Nanobody replacements against a Parcubacteria polymerase beta domain protein

The surface covered by this nanobody was one face of a helix, with the loop and short strand that follow it, on a polymerase beta domain protein from an unclassified Parcubacteria group organism. All structures and binding effects described here came from computation, not experiment. Numbering runs sequentially along each chain.

Target sequence: MDIKAIGKKYNVNALLLFGSREKNEPLHQESDFDVCYIADKSLDFTTETYLITDLITFFHSDKVDICNFRRADPLLKYLIMKDYKALYVKLGYSLAPVEVYAEHTYHDNKRIFEARHLYLKKILA

Starting nanobody, the initial lead: QVQLQESGGGLVQAGGSLRLSCAASGRTDGIVVLGWYRQAPGKERELVATIFSKGNERYADSVRGRFTIARDNAKNTVYLQMNSLNPEDTAVYYCNAVQLLGEPHSYAGYWGQGTQVTVSS

Here is the predicted structure of the unmutated complex.
């Protein structure tokens, strides 16, 4: 099954390969195929397991992991969108707004964490 | 080219435990996904647990914390340890395997014949 057929089967908006691992150095090992899916609704356990299995057959490798973009934390969303390869994008779907969203979400969470840290330092001092 | 044979089913009281086995025979090289499914009377077959060749495990919410999937590569066998069984676990349990074949994007899927698990209240 080609990657376009997989994307359509699961009705995802995008499948993104992330976590660059080109390892030819002695201290590095070949990396997993880390694939993030973007969908309007999170896939349930059964559907995610079928997606993983289809990606294993597509890559012809058992070194595949998946990530649900919707449930990823802000740092992971930021890292994925900063350095991904698009395996599949649904016709008419744009990744540019997702890149902006991930950057803003990461930035807002970092500011909130820093503000909470400073506040806690004030009241606990 | 791969045959799967389940065993270990039976009758058990609620709260009890069972261990299912699925022995793979034939040309078993390239099996990358092993799973347990179940089918209760009048219901569709549902995925229960999966183990991938790299060792990661996935569980349906209904069995998480009670069931454990494990693989013995030396015996080409996958197990399902079922603890804290309740009547809703009553079903025929099936083993499934996905095998990558030699050619790119070529694979095969296999099913066992099933083993009955009955949990009495």
């Amino acid at each position: 099954m080609d990657i376009k057929a997989i994307g359509k089967k699961y009705n995802v908006n995008a499948l993104l390969l992330f976590g660059s691992r080109e390892k030819n150095e002695p201290l590095h090992q070949e990396s997993d195929f880390d694939v993030c899916y973007i969908a309007d609704k999170s896939l349930d356990f059964t559907t995610e397991t079928y997606l993983i299995t289809d990606l294993i057959t597509f890559f012809h490798s058992d070194k595949v992991d998946i990530c649900n973009f919707r449930r990823a934390d802000p740092l992971l969303k930021y890292l994925i969108m900063k350095d991904y390869k698009a395996l599949y994008v649904k016709l008419g779907y744009s990744l540019a707004p997702v890149e902006v969203y991930a950057e803003h979400t990461y930035h807002d969470n970092k500011r909130i964490f820093e503000a909470r840290h400073l506040y806690l330092k004030k009241i606990l001092a | 080219q791969v045959q799967l044979q389940e065993s270990g089913g039976g009758l058990v009281q609620a709260g009890g435990s069972l261990r299912l086995s699925c022995a793979a025979s034939g040309r078993t090289d390239g099996i990358v996904v092993l799973g347990w499914y179940r089918q209760a009377p009048g219901k569709e077959r549902e995925l229960v647990a999966t183990i991938f060749s790299k060792g990661n495990e996935r569980y349906a919410d209904s069995v998480r914390g009670r069931f454990t999937i494990a693989r013995d590569n030396a015996k080409n066998t996958v197990y399902l340890q079922m603890n804290s069984l309740n009547p809703e676990d009553t079903a025929v349990y099936y083993c499934n395997a996905v095998q990558l074949l030699g050619e790119p994007h070529s694979y095969a899927g296999y099913w066992g014949q099933g083993t009955q698990v009955t949990v009495s209240s």

The first mutant was Ser106→Glu, at a binder CDR3 position that only grazed target His60. It was probably a neutral change. Glutamate stayed just as peripheral and was not kept.

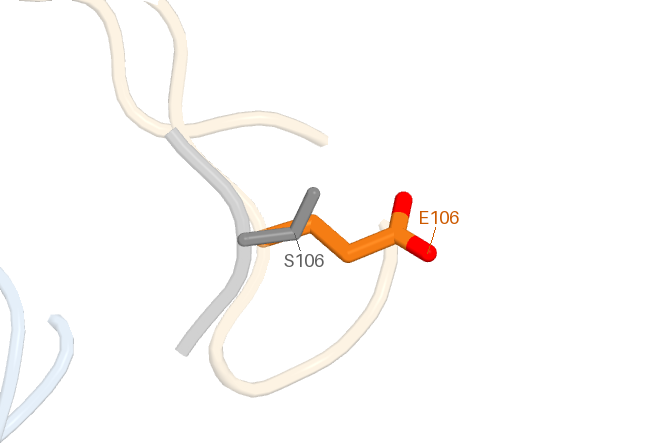
Ser106→Glu, with the old side chain gray and the new one orange; target residues, blue in other close-ups, are too distant to be drawn. Dashes in these pictures mark polar contacts in a single prediction; some don't hold up in repeat predictions, and the text doesn't count them.

Arg58→Ile replaced a CDR2 arginine that lay against target Phe45 and Ile52, formed a salt bridge with Glu48 and hydrogen-bonded to Thr49. The predicted verdict was a large loss. No reliable binding mode emerged, perhaps because a short, branched side chain offered neither arginine's reach nor its charge.

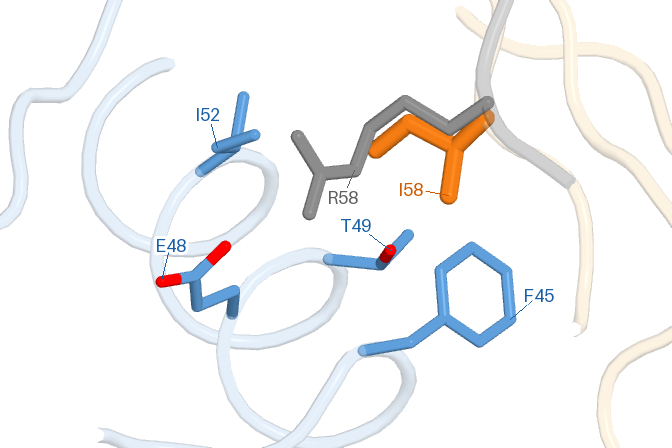
Arg58→Ile laid onto the earlier design's pose, with target Phe45, Glu48, Thr49 and Ile52.

Ser53→Gly removed a CDR2 side chain that touched and hydrogen-bonded to target Asp62. In silico, affinity improved, and this mutant became the current lead. Glycine hardly met Asp62, so the contacts did not explain the gain, though added backbone freedom may have helped.

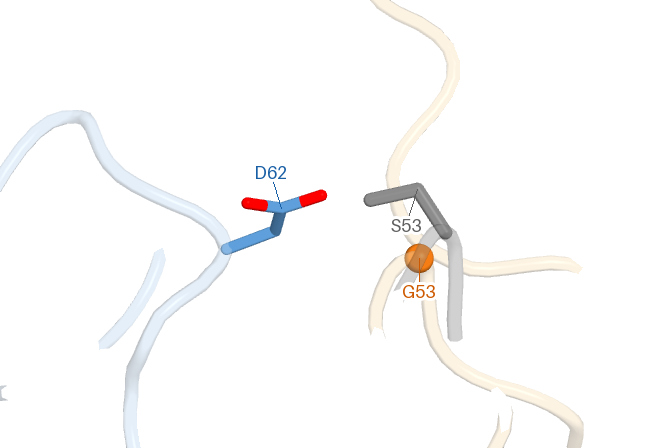
Ser53→Gly beside target Asp62.

Arg58→Met again replaced the binder arginine spanning target Phe45, Glu48, Thr49 and Ile52. It was expected to lower affinity. Methionine preserved the nonpolar contacts with Phe45 and Ile52 but lost the polar ones, suggesting that a long, flexible chain did part of arginine's job.

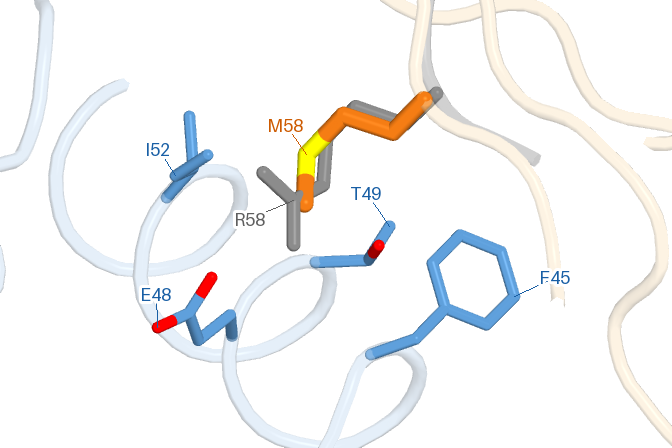
Arg58→Met with target Phe45, Glu48, Thr49 and Ile52.

Tyr107→Arg and Gly109→Glu came together in CDR3, where the tyrosine had rested on target Thr57 and the glycine had no stable contact. The pair won on predicted affinity and joined the current lead. Arg107 still lay on Thr57, hydrogen-bonded to it and formed a salt bridge with target Asp54, despite approaching the like-charged Lys9. Glu109 found no steady partner, and binder Leu101 lost its backbone hydrogen bond to target His60. The new polar contacts may have helped, but neither replacement was tested alone.

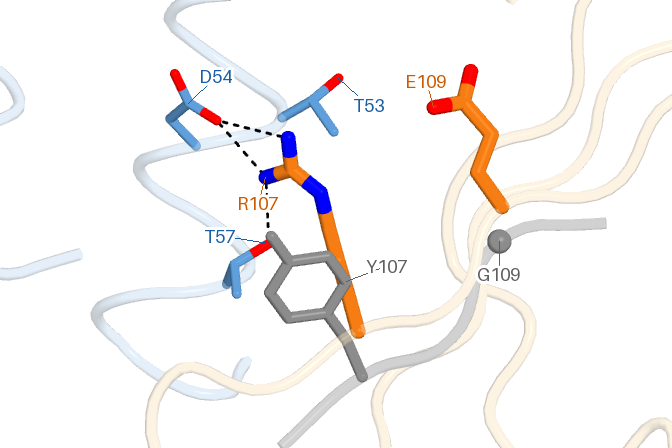
Tyr107→Arg and Gly109→Glu, with target Thr53, Asp54 and Thr57.

Arg107→His then replaced that binder arginine, the partner of target Asp54 and Thr57. Modelled binding was essentially unchanged, and arginine stayed. Histidine kept only the packing on Thr57, while binder Leu101 regained its bond to target His60. The salt bridge thus seemed dispensable, its loss perhaps offset by that bond and by relief from target Lys9.

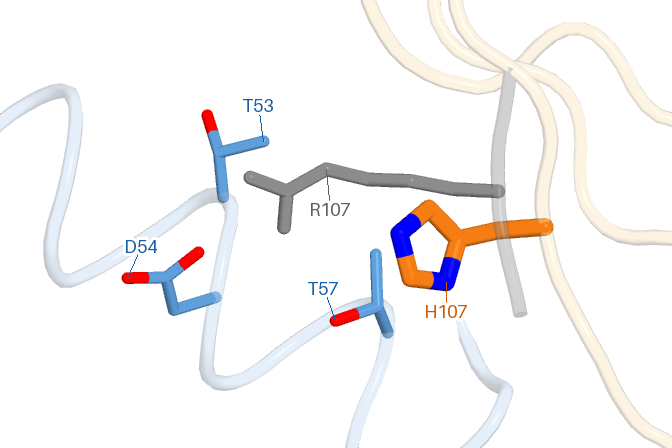
Arg107→His with target Thr53, Asp54 and Thr57.

Phe52→Val was paired with Ser106→His. The CDR2 phenylalanine had covered target Ile52 and Ile56, while the serine now skimmed Thr57. This was probably a worse binder. Valine reached only Ile52 and histidine remained marginal, so poorer coverage of the hydrophobic patch was the likelier cause.

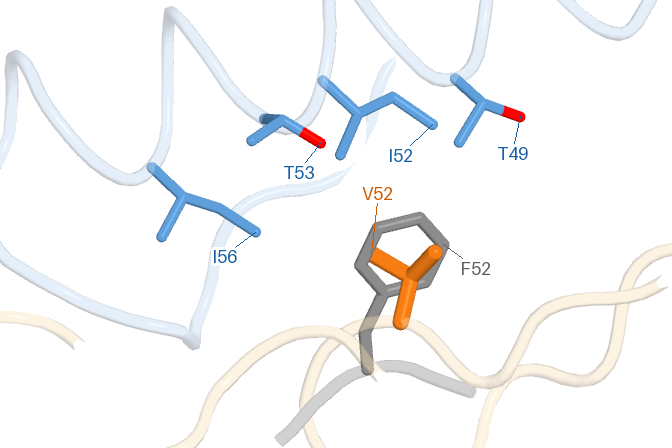
Phe52→Val with target Thr49, Ile52, Thr53 and Ile56.

Phe52→Leu with Ser106→Phe changed the same binder positions, one on the two target isoleucines and one near Thr57. The computed verdict was a loss. Leucine also missed Ile56, and Phe106 scarcely touched the target. New hydrogen bonds elsewhere apparently could not make up for the ring missing from position 52.

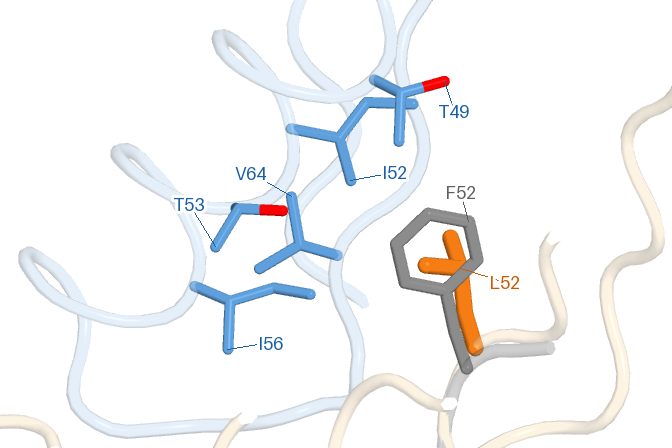
Phe52→Leu with target Thr49, Ile52, Thr53, Ile56 and Val64.

Lys54→Arg altered a CDR2 lysine that, in the current lead, paired with target Asp32 and leaned on Lys63. Modelled affinity was on par, so lysine stayed. Arginine kept both contacts and added a salt bridge to target Asp65, which suggested that extra charge pairing was worth little here.

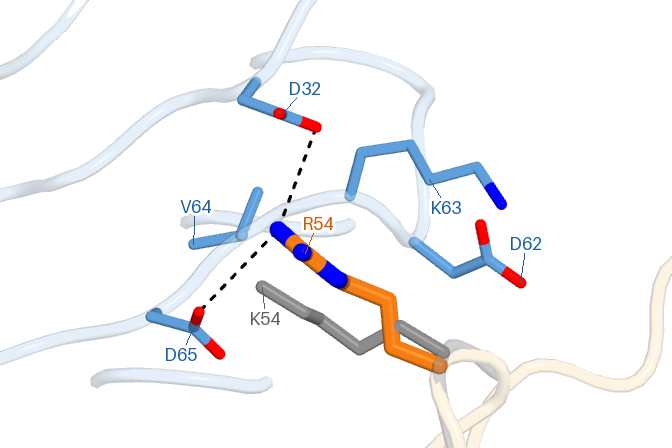
Lys54→Arg with target Asp32, Asp62, Lys63, Val64 and Asp65.

Arg58→Tyr and Tyr59→Glu replaced the binder arginine on target Phe45, Glu48 and Ile52, and a neighbor that brushed Phe45. The pair was expected to lower affinity sharply. The complex could not be modelled with confidence. A rigid ring may have fitted arginine's site poorly, although the added acid could also have contributed.

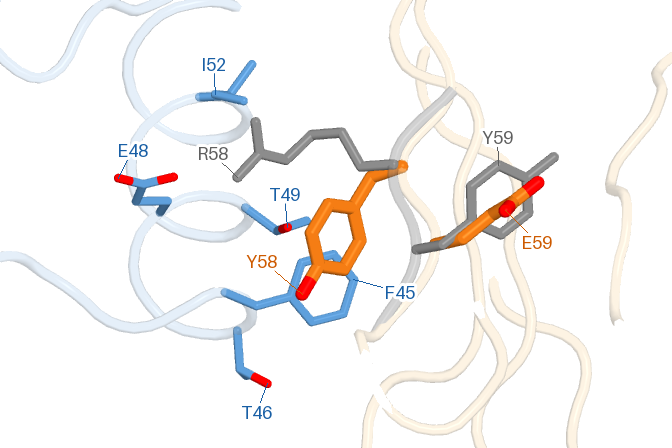
Arg58→Tyr and Tyr59→Glu laid onto the earlier design's pose, with target Phe45, Thr46, Glu48, Thr49 and Ile52.

Arg58→Asn with Arg107→Tyr removed the binder arginines paired with target Glu48 and Asp54, respectively. Against the current lead, this mutant lost heavily on predicted affinity. Asn58 hydrogen-bonded to target Thr49 but no longer covered Phe45 and Ile52, and Tyr107 simply rested on Thr57. Both salt bridges were gone, and binder Val98 left target Thr53. Earlier mutants made position 58 the stronger suspect.

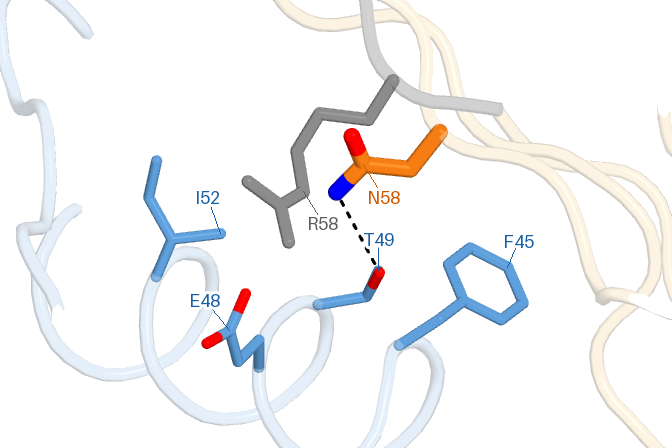
Arg58→Asn with target Phe45, Glu48, Thr49 and Ile52.

Val32→Tyr enlarged a CDR1 residue nestled against target Ile56 and Asp62. The prediction was much weaker binding. Tyrosine touched Asp62 but lost Ile56, probably because it was too bulky for valine's space.

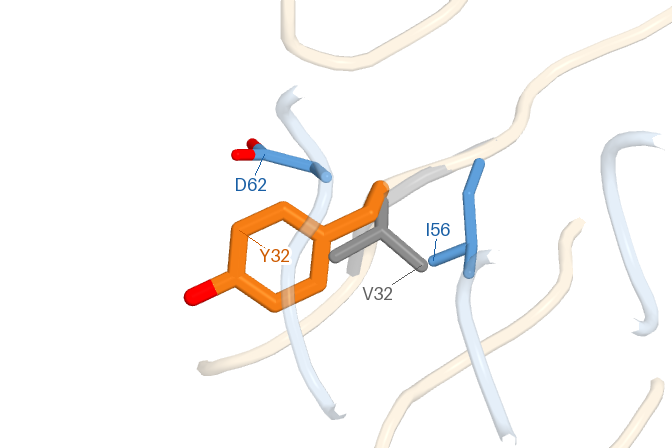
Val32→Tyr with target Ile56 and Asp62.

Lys54→Asn came with Gly102→Pro. The binder lysine had engaged target Asp32 and Lys63, and the CDR3 glycine had grazed His60. This was probably a better binder, and it became the current lead. Asn54 hydrogen-bonded to the target's Val64 backbone and to Asp65, which also gained a bond from binder Asn56. Pro102 made no lasting contact. A neutral amide may have suited the strand, or proline may have stiffened CDR3; their shares could not be separated.

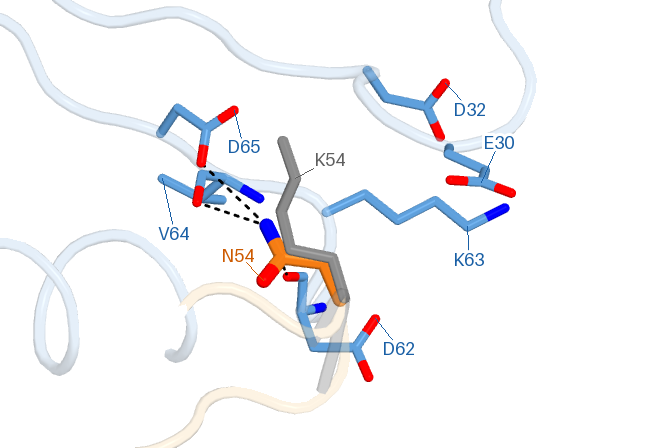
Lys54→Asn with target Glu30, Asp32, Asp62, Lys63, Val64 and Asp65.

Arg58→Met returned alongside His105→Gly. The binder arginine still met target Phe45, Glu48 and Ile52, and the CDR3 histidine lay on target Phe58. The computed verdict was neutral, and neither was kept. Methionine again held Phe45 and Ile52, while glycine only skimmed Thr57 and His60. Either the newer lead or Gly105 may have offset methionine's earlier cost, so the Glu48 salt bridge was not always needed.

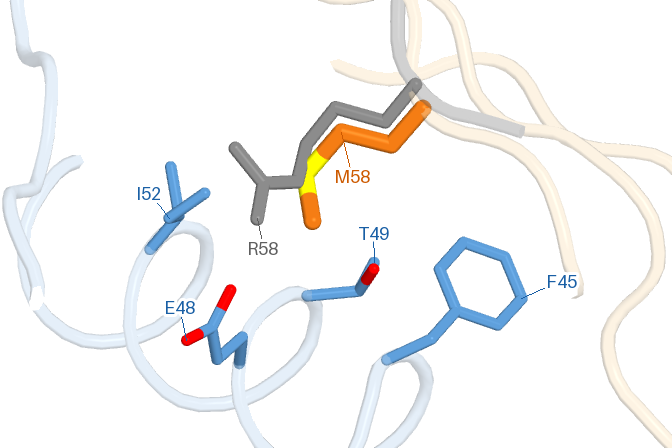
Arg58→Met with target Phe45, Glu48, Thr49 and Ile52.

Phe52→Val with Leu101→Tyr replaced the binder ring on target Ile52 and Ile56 and a leucine now barely reaching His60. In silico, affinity declined. Valine made only glancing contacts and tyrosine added nothing substantial, again pointing to lost hydrophobic coverage.

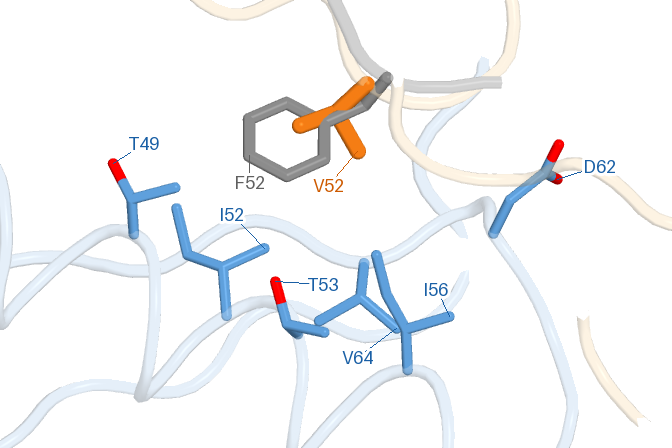
Phe52→Val with target Thr49, Ile52, Thr53, Ile56, Asp62 and Val64.

Gly30→Asn and Ser106→Glu changed a CDR1 glycine with no steady contact and the binder serine bordering target Thr57. They were expected to leave affinity intact and were not kept. Neither gained a contact, consistent with both lying outside the interface core.

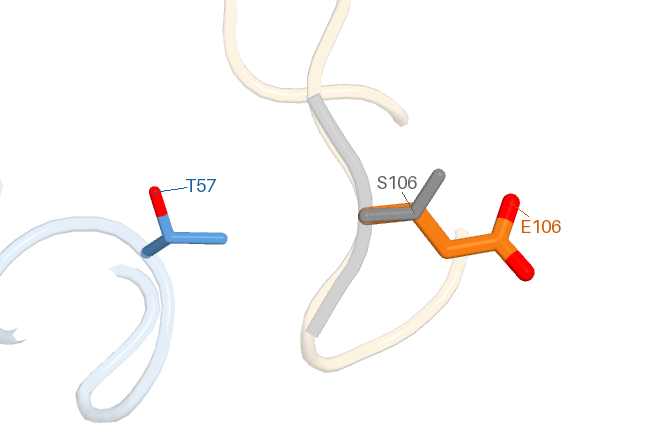
Ser106→Glu beside target Thr57.

The best design overall carried Ser53→Gly, Lys54→Asn, Gly102→Pro, Tyr107→Arg and Gly109→Glu. It had a confidently modelled interface and was predicted to bind far better than the start.

Final sequence: QVQLQESGGGLVQAGGSLRLSCAASGRTDGIVVLGWYRQAPGKERELVATIFGNGNERYADSVRGRFTIARDNAKNTVYLQMNSLNPEDTAVYYCNAVQLLPEPHSRAEYWGQGTQVTVSS

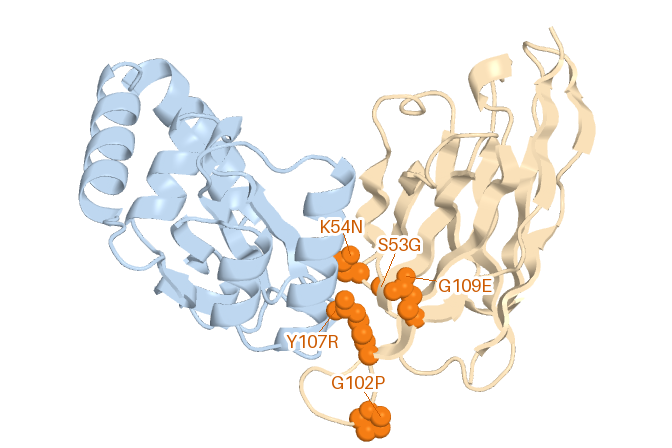
The final complex, target pale blue and binder pale orange, with side chains that differ from the start as orange spheres.

The predictions favored close nonpolar coverage of the target helix. That meant a compact binder Val32 on target Ile56, the ring of binder Phe52 across target Ile52 and Ile56, and a long, flexible residue at binder position 58, preferably arginine, over target Phe45 and Ile52 and reaching Glu48. Binder Leu47, Thr50, Ala60, Val98 and Leu100 completed this face but were never varied.

At the edges, the favored design had glycine at binder position 53, asparagines at 54 and 56 bonding to the target strand, and arginine at 107 against target Thr57, where histidine did about as well. Its Pro102 and Glu109 were never assessed alone, and binder positions 30 and 106 offered no evident gain. The predictions argued against a bulky ring at binder position 32, smaller aliphatic residues at 52, short or rigid side chains at 58, and assuming that another salt bridge would strengthen binding.